# An antibody Fv against the bacterial ribonuclease VapC

Target, VapC: MAFLFDTDAVSEALKRRPEPAYLEWLARVPRDEQYASAVTIGEMYRGAFRTDDRRHLVNIEERVLTTITVLPYDTAVARVYGDLHAQLGASNSLIADADLQIAATAVHHGLRLVTGNLKHFARVPGLLVERILAAVKTRP

Starting Fv, with each chain numbered sequentially: VH: QVQLQQSGAELVKPGASVKLSCKASGYTFTNDDMNWVRQRPEQGLEWIGWIHAKYGNIQYNEKFKGKATLTTDTSSSTAYMQLSRLTSEDSAVYFCARVRLPNMTNYWGQGTLVTVSA VL: DIVMTQSPATLSVTPGDRVSLSCRASQSIEDGVHWYQQKSHESPRLLIKYATTRASGIPSRFSGSGSGSDFTLSINSVEPEDVGVYYCQNGLFGPITFGAGTKLELK

Co-folded model of the target and the binder:
Amino acid sequence: MAFLFDTDAVSEALKRRPEPAYLEWLARVPRDEQYASAVTIGEMYRGAFRTDDRRHLVNIEERVLTTITVLPYDTAVARVYGDLHAQLGASNSLIADADLQIAATAVHHGLRLVTGNLKHFARVPGLLVERILAAVKTRP
Amino acid sequence: QVQLQQSGAELVKPGASVKLSCKASGYTFTNDDMNWVRQRPEQGLEWIGWIHAKYGNIQYNEKFKGKATLTTDTSSSTAYMQLSRLTSEDSAVYFCARVRLPNMTNYWGQGTLVTVSA
Amino acid sequence: DIVMTQSPATLSVTPGDRVSLSCRASQSIEDGVHWYQQKSHESPRLLIKYATTRASGIPSRFSGSGSGSDFTLSINSVEPEDVGVYYCQNGLFGPITFGAGTKLELK
């Protein structure tokens, strides 16, 4: 099973003290089954440039981009995004555009989305979701 | 109006397979997941899995992997569930349902009774 | 898997009673609980979504509350037509799971 990591999932692995259960699970995922959306990378760059924190920029360019396969936001993914946006809009269930673009990437490629925000993504038809990150975040 | 019309009751022998159908109308079949739920008389509702007809993504409850196989035929707007290697523990009513998002219309089929008897 | 525990298993009531049905999740699901009613020989019907929001067409006597891991379905004045079984559902990703149900019956 191949996975698409959202921004929270990628960021968790970069923390000084990542949740141990998440790291143990991640260690069992082959590197060639680990993907991220170009939209996630854009969000990470936005954060790095907004805070002017060189550590974040280094993490993106030297740790993330060298180890995870980044999927483009191409016209095939954009078509899935438009389809999902229309469906969610009709049911008054829209989520933020960047999140829906990430979800569309996962749906298009048949990838399981790794996210800490289960409620956010629960409403997206056709989306497979991995709970590991959300489960460790809900521990008291 | 949304309707989910399920196939008729099945009486089958242990070890056999059965294929249940769920025909959708009143909405675009390819836009949403189709879920399957089992109800045994004493155990309440058990989610089996869902399938998305357009994108082909499927999620199974691990308990039902190898037992249930989900497919669709988009030309007839019909979802199918095949149950294999049936035992008496599989005697139940099986529902198809649109239950993914409560903000979307939530509809259930009428259910199909499967009875496994020697 | 998230285990949904409902109590009581059976609740005997008189029309007009105010009742509360409990559902507890084995770990936090935020507000991701949905409530269903199933009358005898019928399919389940959605009552409450996201812990507190009534589904379309559901009478105002039904209400939901709670967040995290403890949730309640309330009926502020039970009517005879409310007889049936009530299920809570984990609505987050992962295996969808249901509680065992609370049977509401008339005395």

All structures and binding effects described here were computed, and none was measured.

## CDR-L1, CDR-H1 and the tip of CDR-H3

Trial 1 made the light-chain mutation Q27G, and predicted binding was essentially unchanged. The glutamine had hydrogen-bonded to target R131, whereas glycine made no lasting contact. That bond apparently contributed little, as is common for polar contacts that compete with water. The starting design remained the baseline.

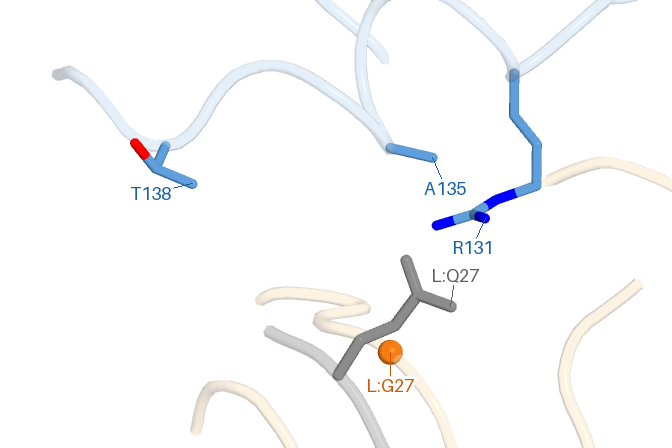
Light-chain Q27G near target R131, A135 and T138, with the old side chain gray, the new one orange and the target's residues blue. In every panel, a dashed line is a polar contact in that particular model; a bond that most other predictions lack is treated as absent in the text.

Trial 2 combined heavy-chain N31D and L101V, and the modelled interface deteriorated sharply. D31 still lay against target Q87, as the asparagine had, but brought a negative charge close to target D83. L101 had rested on target P125, while the shorter valine only grazed target A122. The pose shifted, and heavy-chain R100 lost its hydrogen bond to the backbone of target L127. Charge repulsion and lost packing were both plausible causes, and neither mutation was kept.

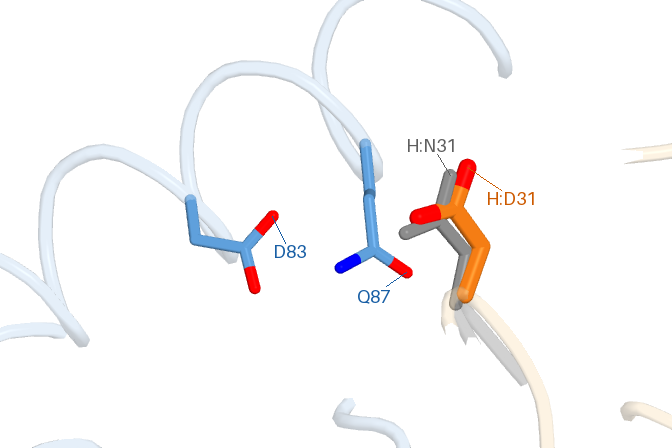
Heavy-chain N31D with target D83 and Q87.

In trial 3, heavy-chain L101W with light-chain D31Y had a strongly negative predicted effect. The pair replaced the leucine on target P125 with a much bulkier ring and removed the salt bridge from light-chain D31 to target K119. The variant could not be placed reliably, so its new contacts were unknown, and the baseline stood.

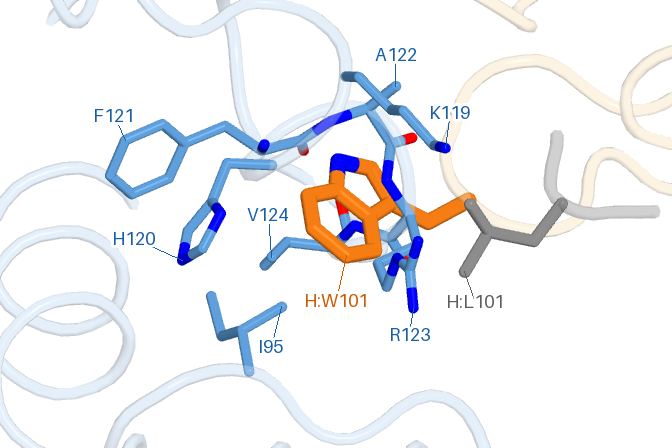
Heavy-chain L101W, laid onto the earlier pose, with target I95 and K119 through V124.

Light-chain E30Y, in trial 4, made predicted binding much weaker and was dropped. The glutamate had only brushed target K119, yet with tyrosine no dependable pose emerged. So slight a contact did not explain the loss, although a negative charge near the lysine may have helped at a distance.

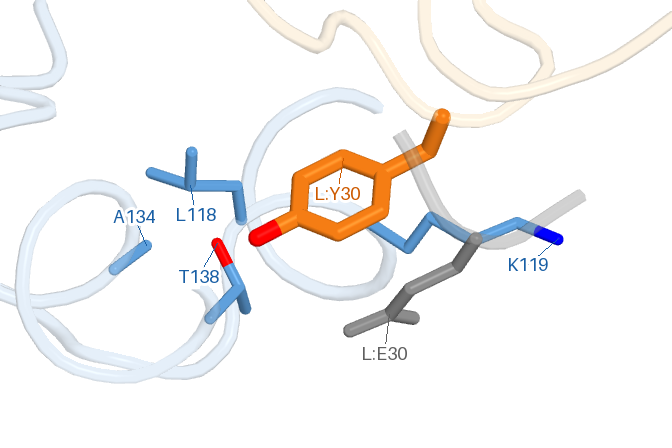
Light-chain E30Y near target L118, K119, A134 and T138.

## Polar contacts and their neighbours

Trial 5 paired heavy-chain D33Y with N103S, and the predicted effect was heavily negative. D33 had hydrogen-bonded to the backbone of target G126, and N103 to target S93. Such bonds depend on reach, which both mutations altered, but without a trustworthy pose neither could be singled out. Both were discarded.

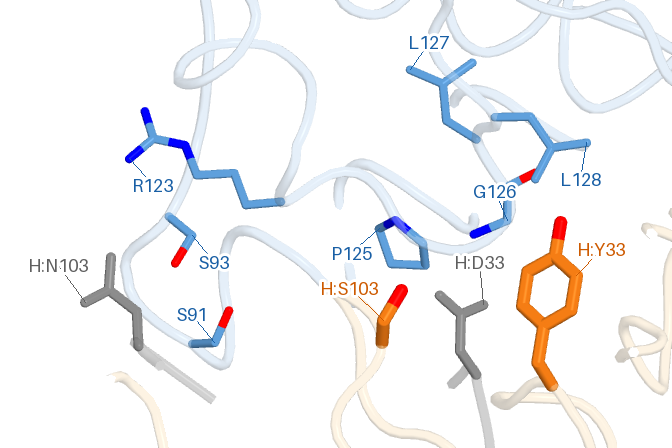
Heavy-chain D33Y and N103S with target S91, S93, R123 and P125 through L128.

With light-chain D31S, Y50F and F93L in trial 6, the modelled interface deteriorated badly. In the baseline, D31 formed a salt bridge with target K119, Y50 leaned on the same lysine, and F93 lay against target L118. The variant gave no reliable pose and was set aside. Loss of the D31 charge was a suspect shared with trial 3, but was never tested alone.

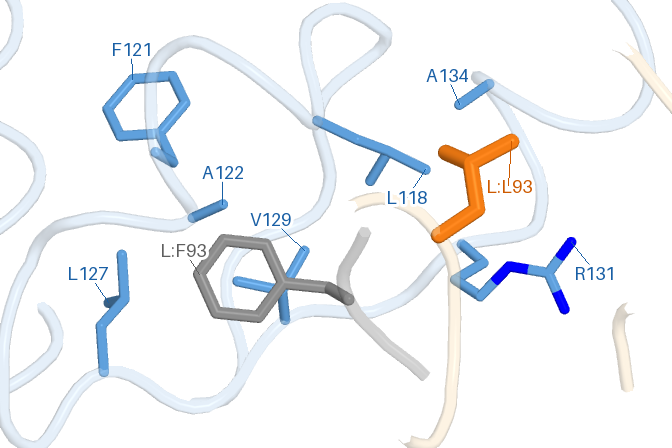
Light-chain F93L, superimposed on the earlier pose, near target L118, F121, A122, L127, V129 and R131.

Trial 7 introduced heavy-chain K54Y alone, and predicted binding was far weaker. The lysine had formed a salt bridge with target D83, which a neutral tyrosine could not reproduce, and the Fv no longer settled into a convincing position. This suggested that the charge pair mattered, though the ring's bulk may also have hurt. K54 stayed.

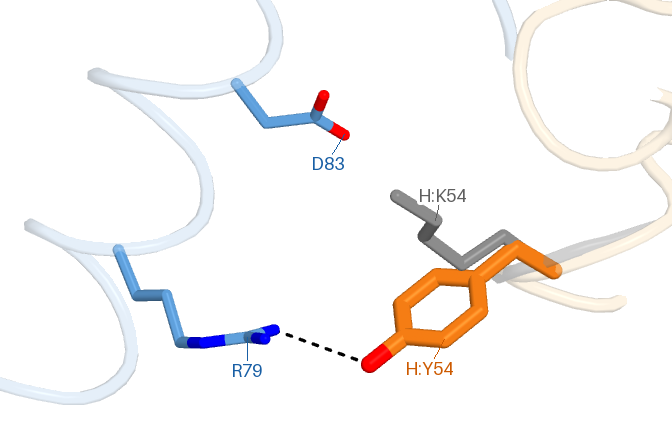
Heavy-chain K54Y with target R79 and D83.

Heavy-chain R100A and L101W, in trial 8, had a large negative predicted effect. R100 had hydrogen-bonded to the backbone of target A122, V124 and L127, which an alanine side chain could not do, and tryptophan again replaced the leucine on target P125. The pose was too uncertain to separate these effects, and the baseline was unchanged.

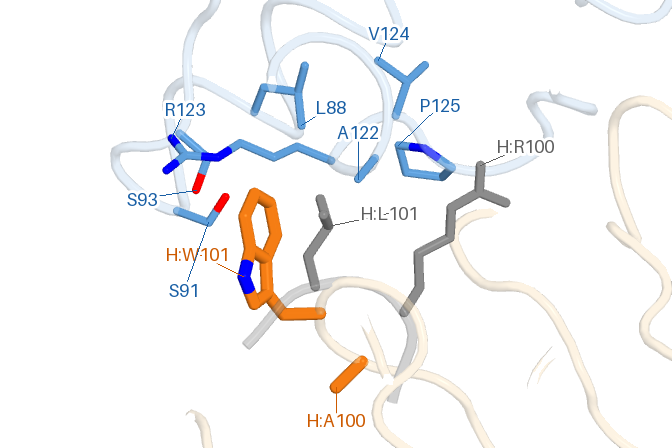
Heavy-chain R100A and L101W near target L88, S91, S93 and A122 through P125.

## The light chain around target L118 and K119

Trial 9 made light-chain F93V and I96Y, and the modelled interface improved. F93 had touched only target L118, while V93 lay against target L118, V129 and R131. The compact, branched valine may have seated better among these side chains. Position 96 made no steady target contact as either residue, but an indirect role in shaping CDR-L3 could not be excluded. Both mutations entered the baseline.

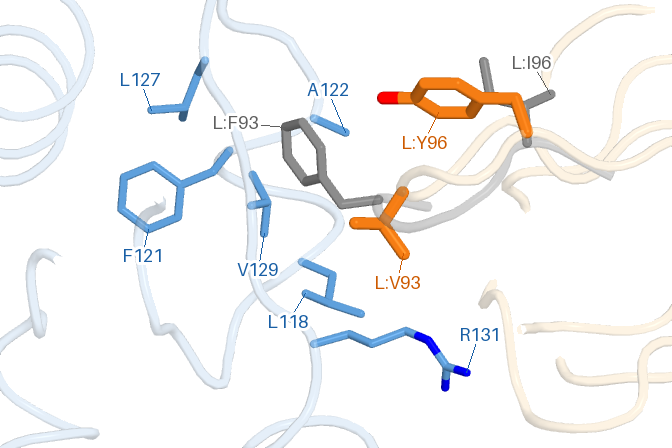
Light-chain F93V and I96Y with target L118, F121, A122, L127, V129 and R131.

Predicted binding became stronger with light-chain Y50W in trial 10. In the new baseline Y50 no longer held a steady contact, whereas tryptophan reached target K119 and A122. Its broader ring probably covered the lysine's aliphatic stem and the alanine methyl group more effectively. W50 was carried forward.

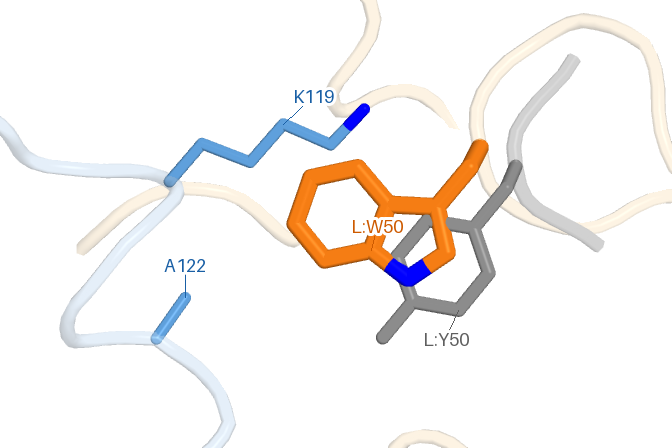
Light-chain Y50W with target K119 and A122.

## The heavy chain along the target R123–L128 loop

Trial 11 made heavy-chain W50Y, and the predicted effect was strongly negative. Tryptophan had spanned target G126, L127 and L128. Tyrosine gained a hydrogen bond to the target L127 backbone but packed only against L128. Heavy-chain Q59 also lost touch with target L128, and heavy-chain R100 lost its bonds to the backbone of target V124 and L127. The broad indole seemed worth more than the added hydrogen bond, so it was retained.

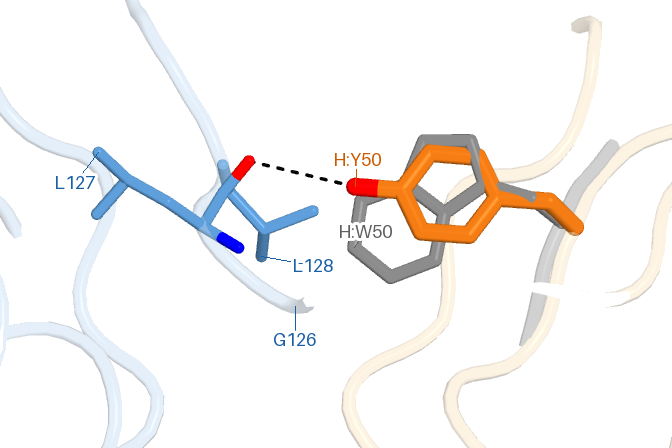
Heavy-chain W50Y with target G126, L127 and L128.

In trial 12, heavy-chain R100N and N106T with light-chain Q27G gave stronger predicted binding. None of the new residues contacted the target steadily. R100 gave up its bonds to the backbone of target V124 and L127, N106 had made no lasting contact, and Q27 had only skimmed target R131 and A135. Elsewhere, heavy-chain N31 gained a hydrogen bond to target Q87, and heavy-chain N103 gained one to target S91. A subtle resettling of the heavy-chain loops might account for this, but no single mutation could be credited. All three joined the baseline, showing that the arginine was dispensable in this setting.

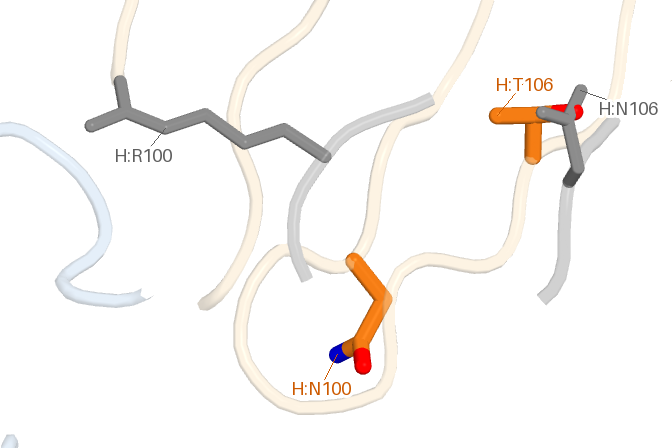
Heavy-chain R100N and N106T, with the old binder laid onto the new pose and no target residue close enough to draw.

Trial 13 combined heavy-chain P102F with light-chain E30G and L92Q, and the modelled interface deteriorated greatly. P102 had nestled against target L88 and P125, its backbone hydrogen-bonded to target S93. Phenylalanine touched target A122, R123 and P125 instead. G30 lost the glutamate's faint contacts with target L118 and K119, and Q92 kept L118 but lost K119. The pose moved, separating heavy-chain N103 from target S91 and light-chain W50 from target K119. Losing the proline's rigidity may have contributed, as may the thinner cover on the lysine. None of the three was kept.

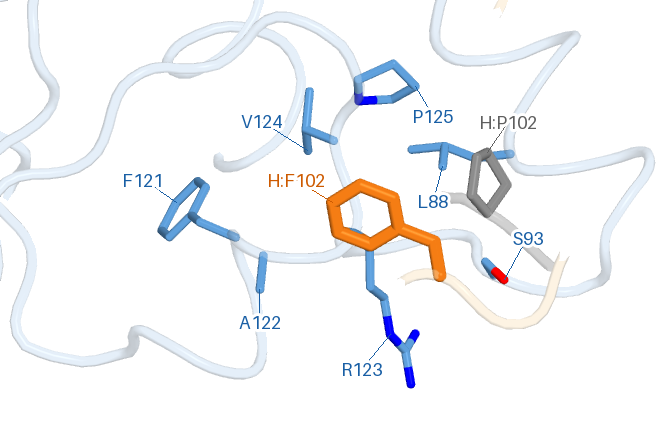
Heavy-chain P102F with target L88, S93 and F121 through P125.

Heavy-chain N57Y and L101W, in trial 14, left predicted binding much weaker and were rejected. N57 had hydrogen-bonded to the backbone of target V107 and G126, and L101 by then rested on target R123. No credible pose was found with the larger rings. Every variant carrying L101W had fared poorly, which suggested crowding, although it was always accompanied by another mutation.

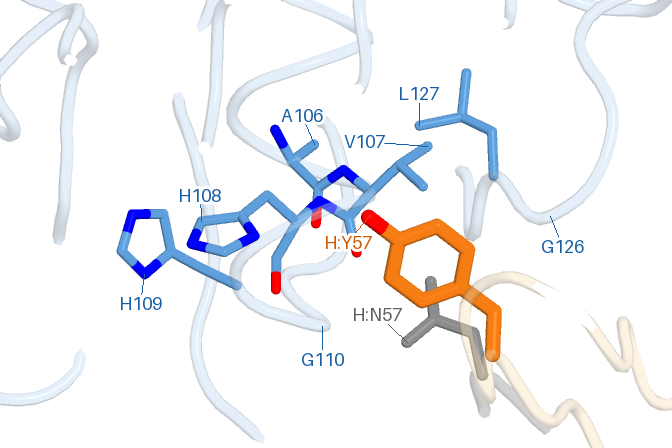
Heavy-chain N57Y, laid onto the earlier pose, near target A106 through G110, G126 and L127.

## The whole interface

The best design came from trial 12 and carried heavy-chain R100N and N106T with light-chain Q27G, Y50W, F93V and I96Y. Its predicted binding was far stronger than that of the starting Fv, and its interface was modelled with confidence.

Its sequence: VH: QVQLQQSGAELVKPGASVKLSCKASGYTFTNDDMNWVRQRPEQGLEWIGWIHAKYGNIQYNEKFKGKATLTTDTSSSTAYMQLSRLTSEDSAVYFCARVNLPNMTTYWGQGTLVTVSA VL: DIVMTQSPATLSVTPGDRVSLSCRASGSIEDGVHWYQQKSHESPRLLIKWATTRASGIPSRFSGSGSGSDFTLSINSVEPEDVGVYYCQNGLVGPYTFGAGTKLELK

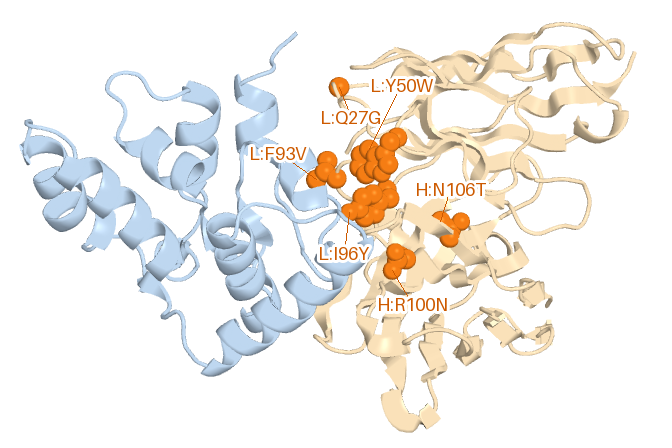
The final complex, with the target pale blue, the binder pale orange and the side chains that differ from the start as orange spheres.

The predictions favored broad aromatic cover of the target P125–L128 stretch by heavy-chain W50 and H52, with short polar heavy-chain D33 and N57 bonding to the target backbone. They favored a positive charge at heavy-chain 54 opposite target D83, beside heavy-chain Y55, which also bonded to D83 and covered target V80 and V107. The best model kept heavy-chain L101 and P102 against the target and used heavy-chain N31 and N103 to reach target Q87 and S91.

On the light chain, the preferred arrangement surrounded target K119 with acidic D31, the large ring of W50 and aliphatic L92. Compact V93, introduced together with Y96, lay among target L118, V129 and R131.

The predictions argued most directly against tyrosine at heavy-chain 50 or 54 or at light-chain 30. More tentatively, because the mutations came in groups, they disfavored an acid near target D83, removal of the light-chain D31 charge, and bulky rings at heavy-chain 33, 57, 101 or 102.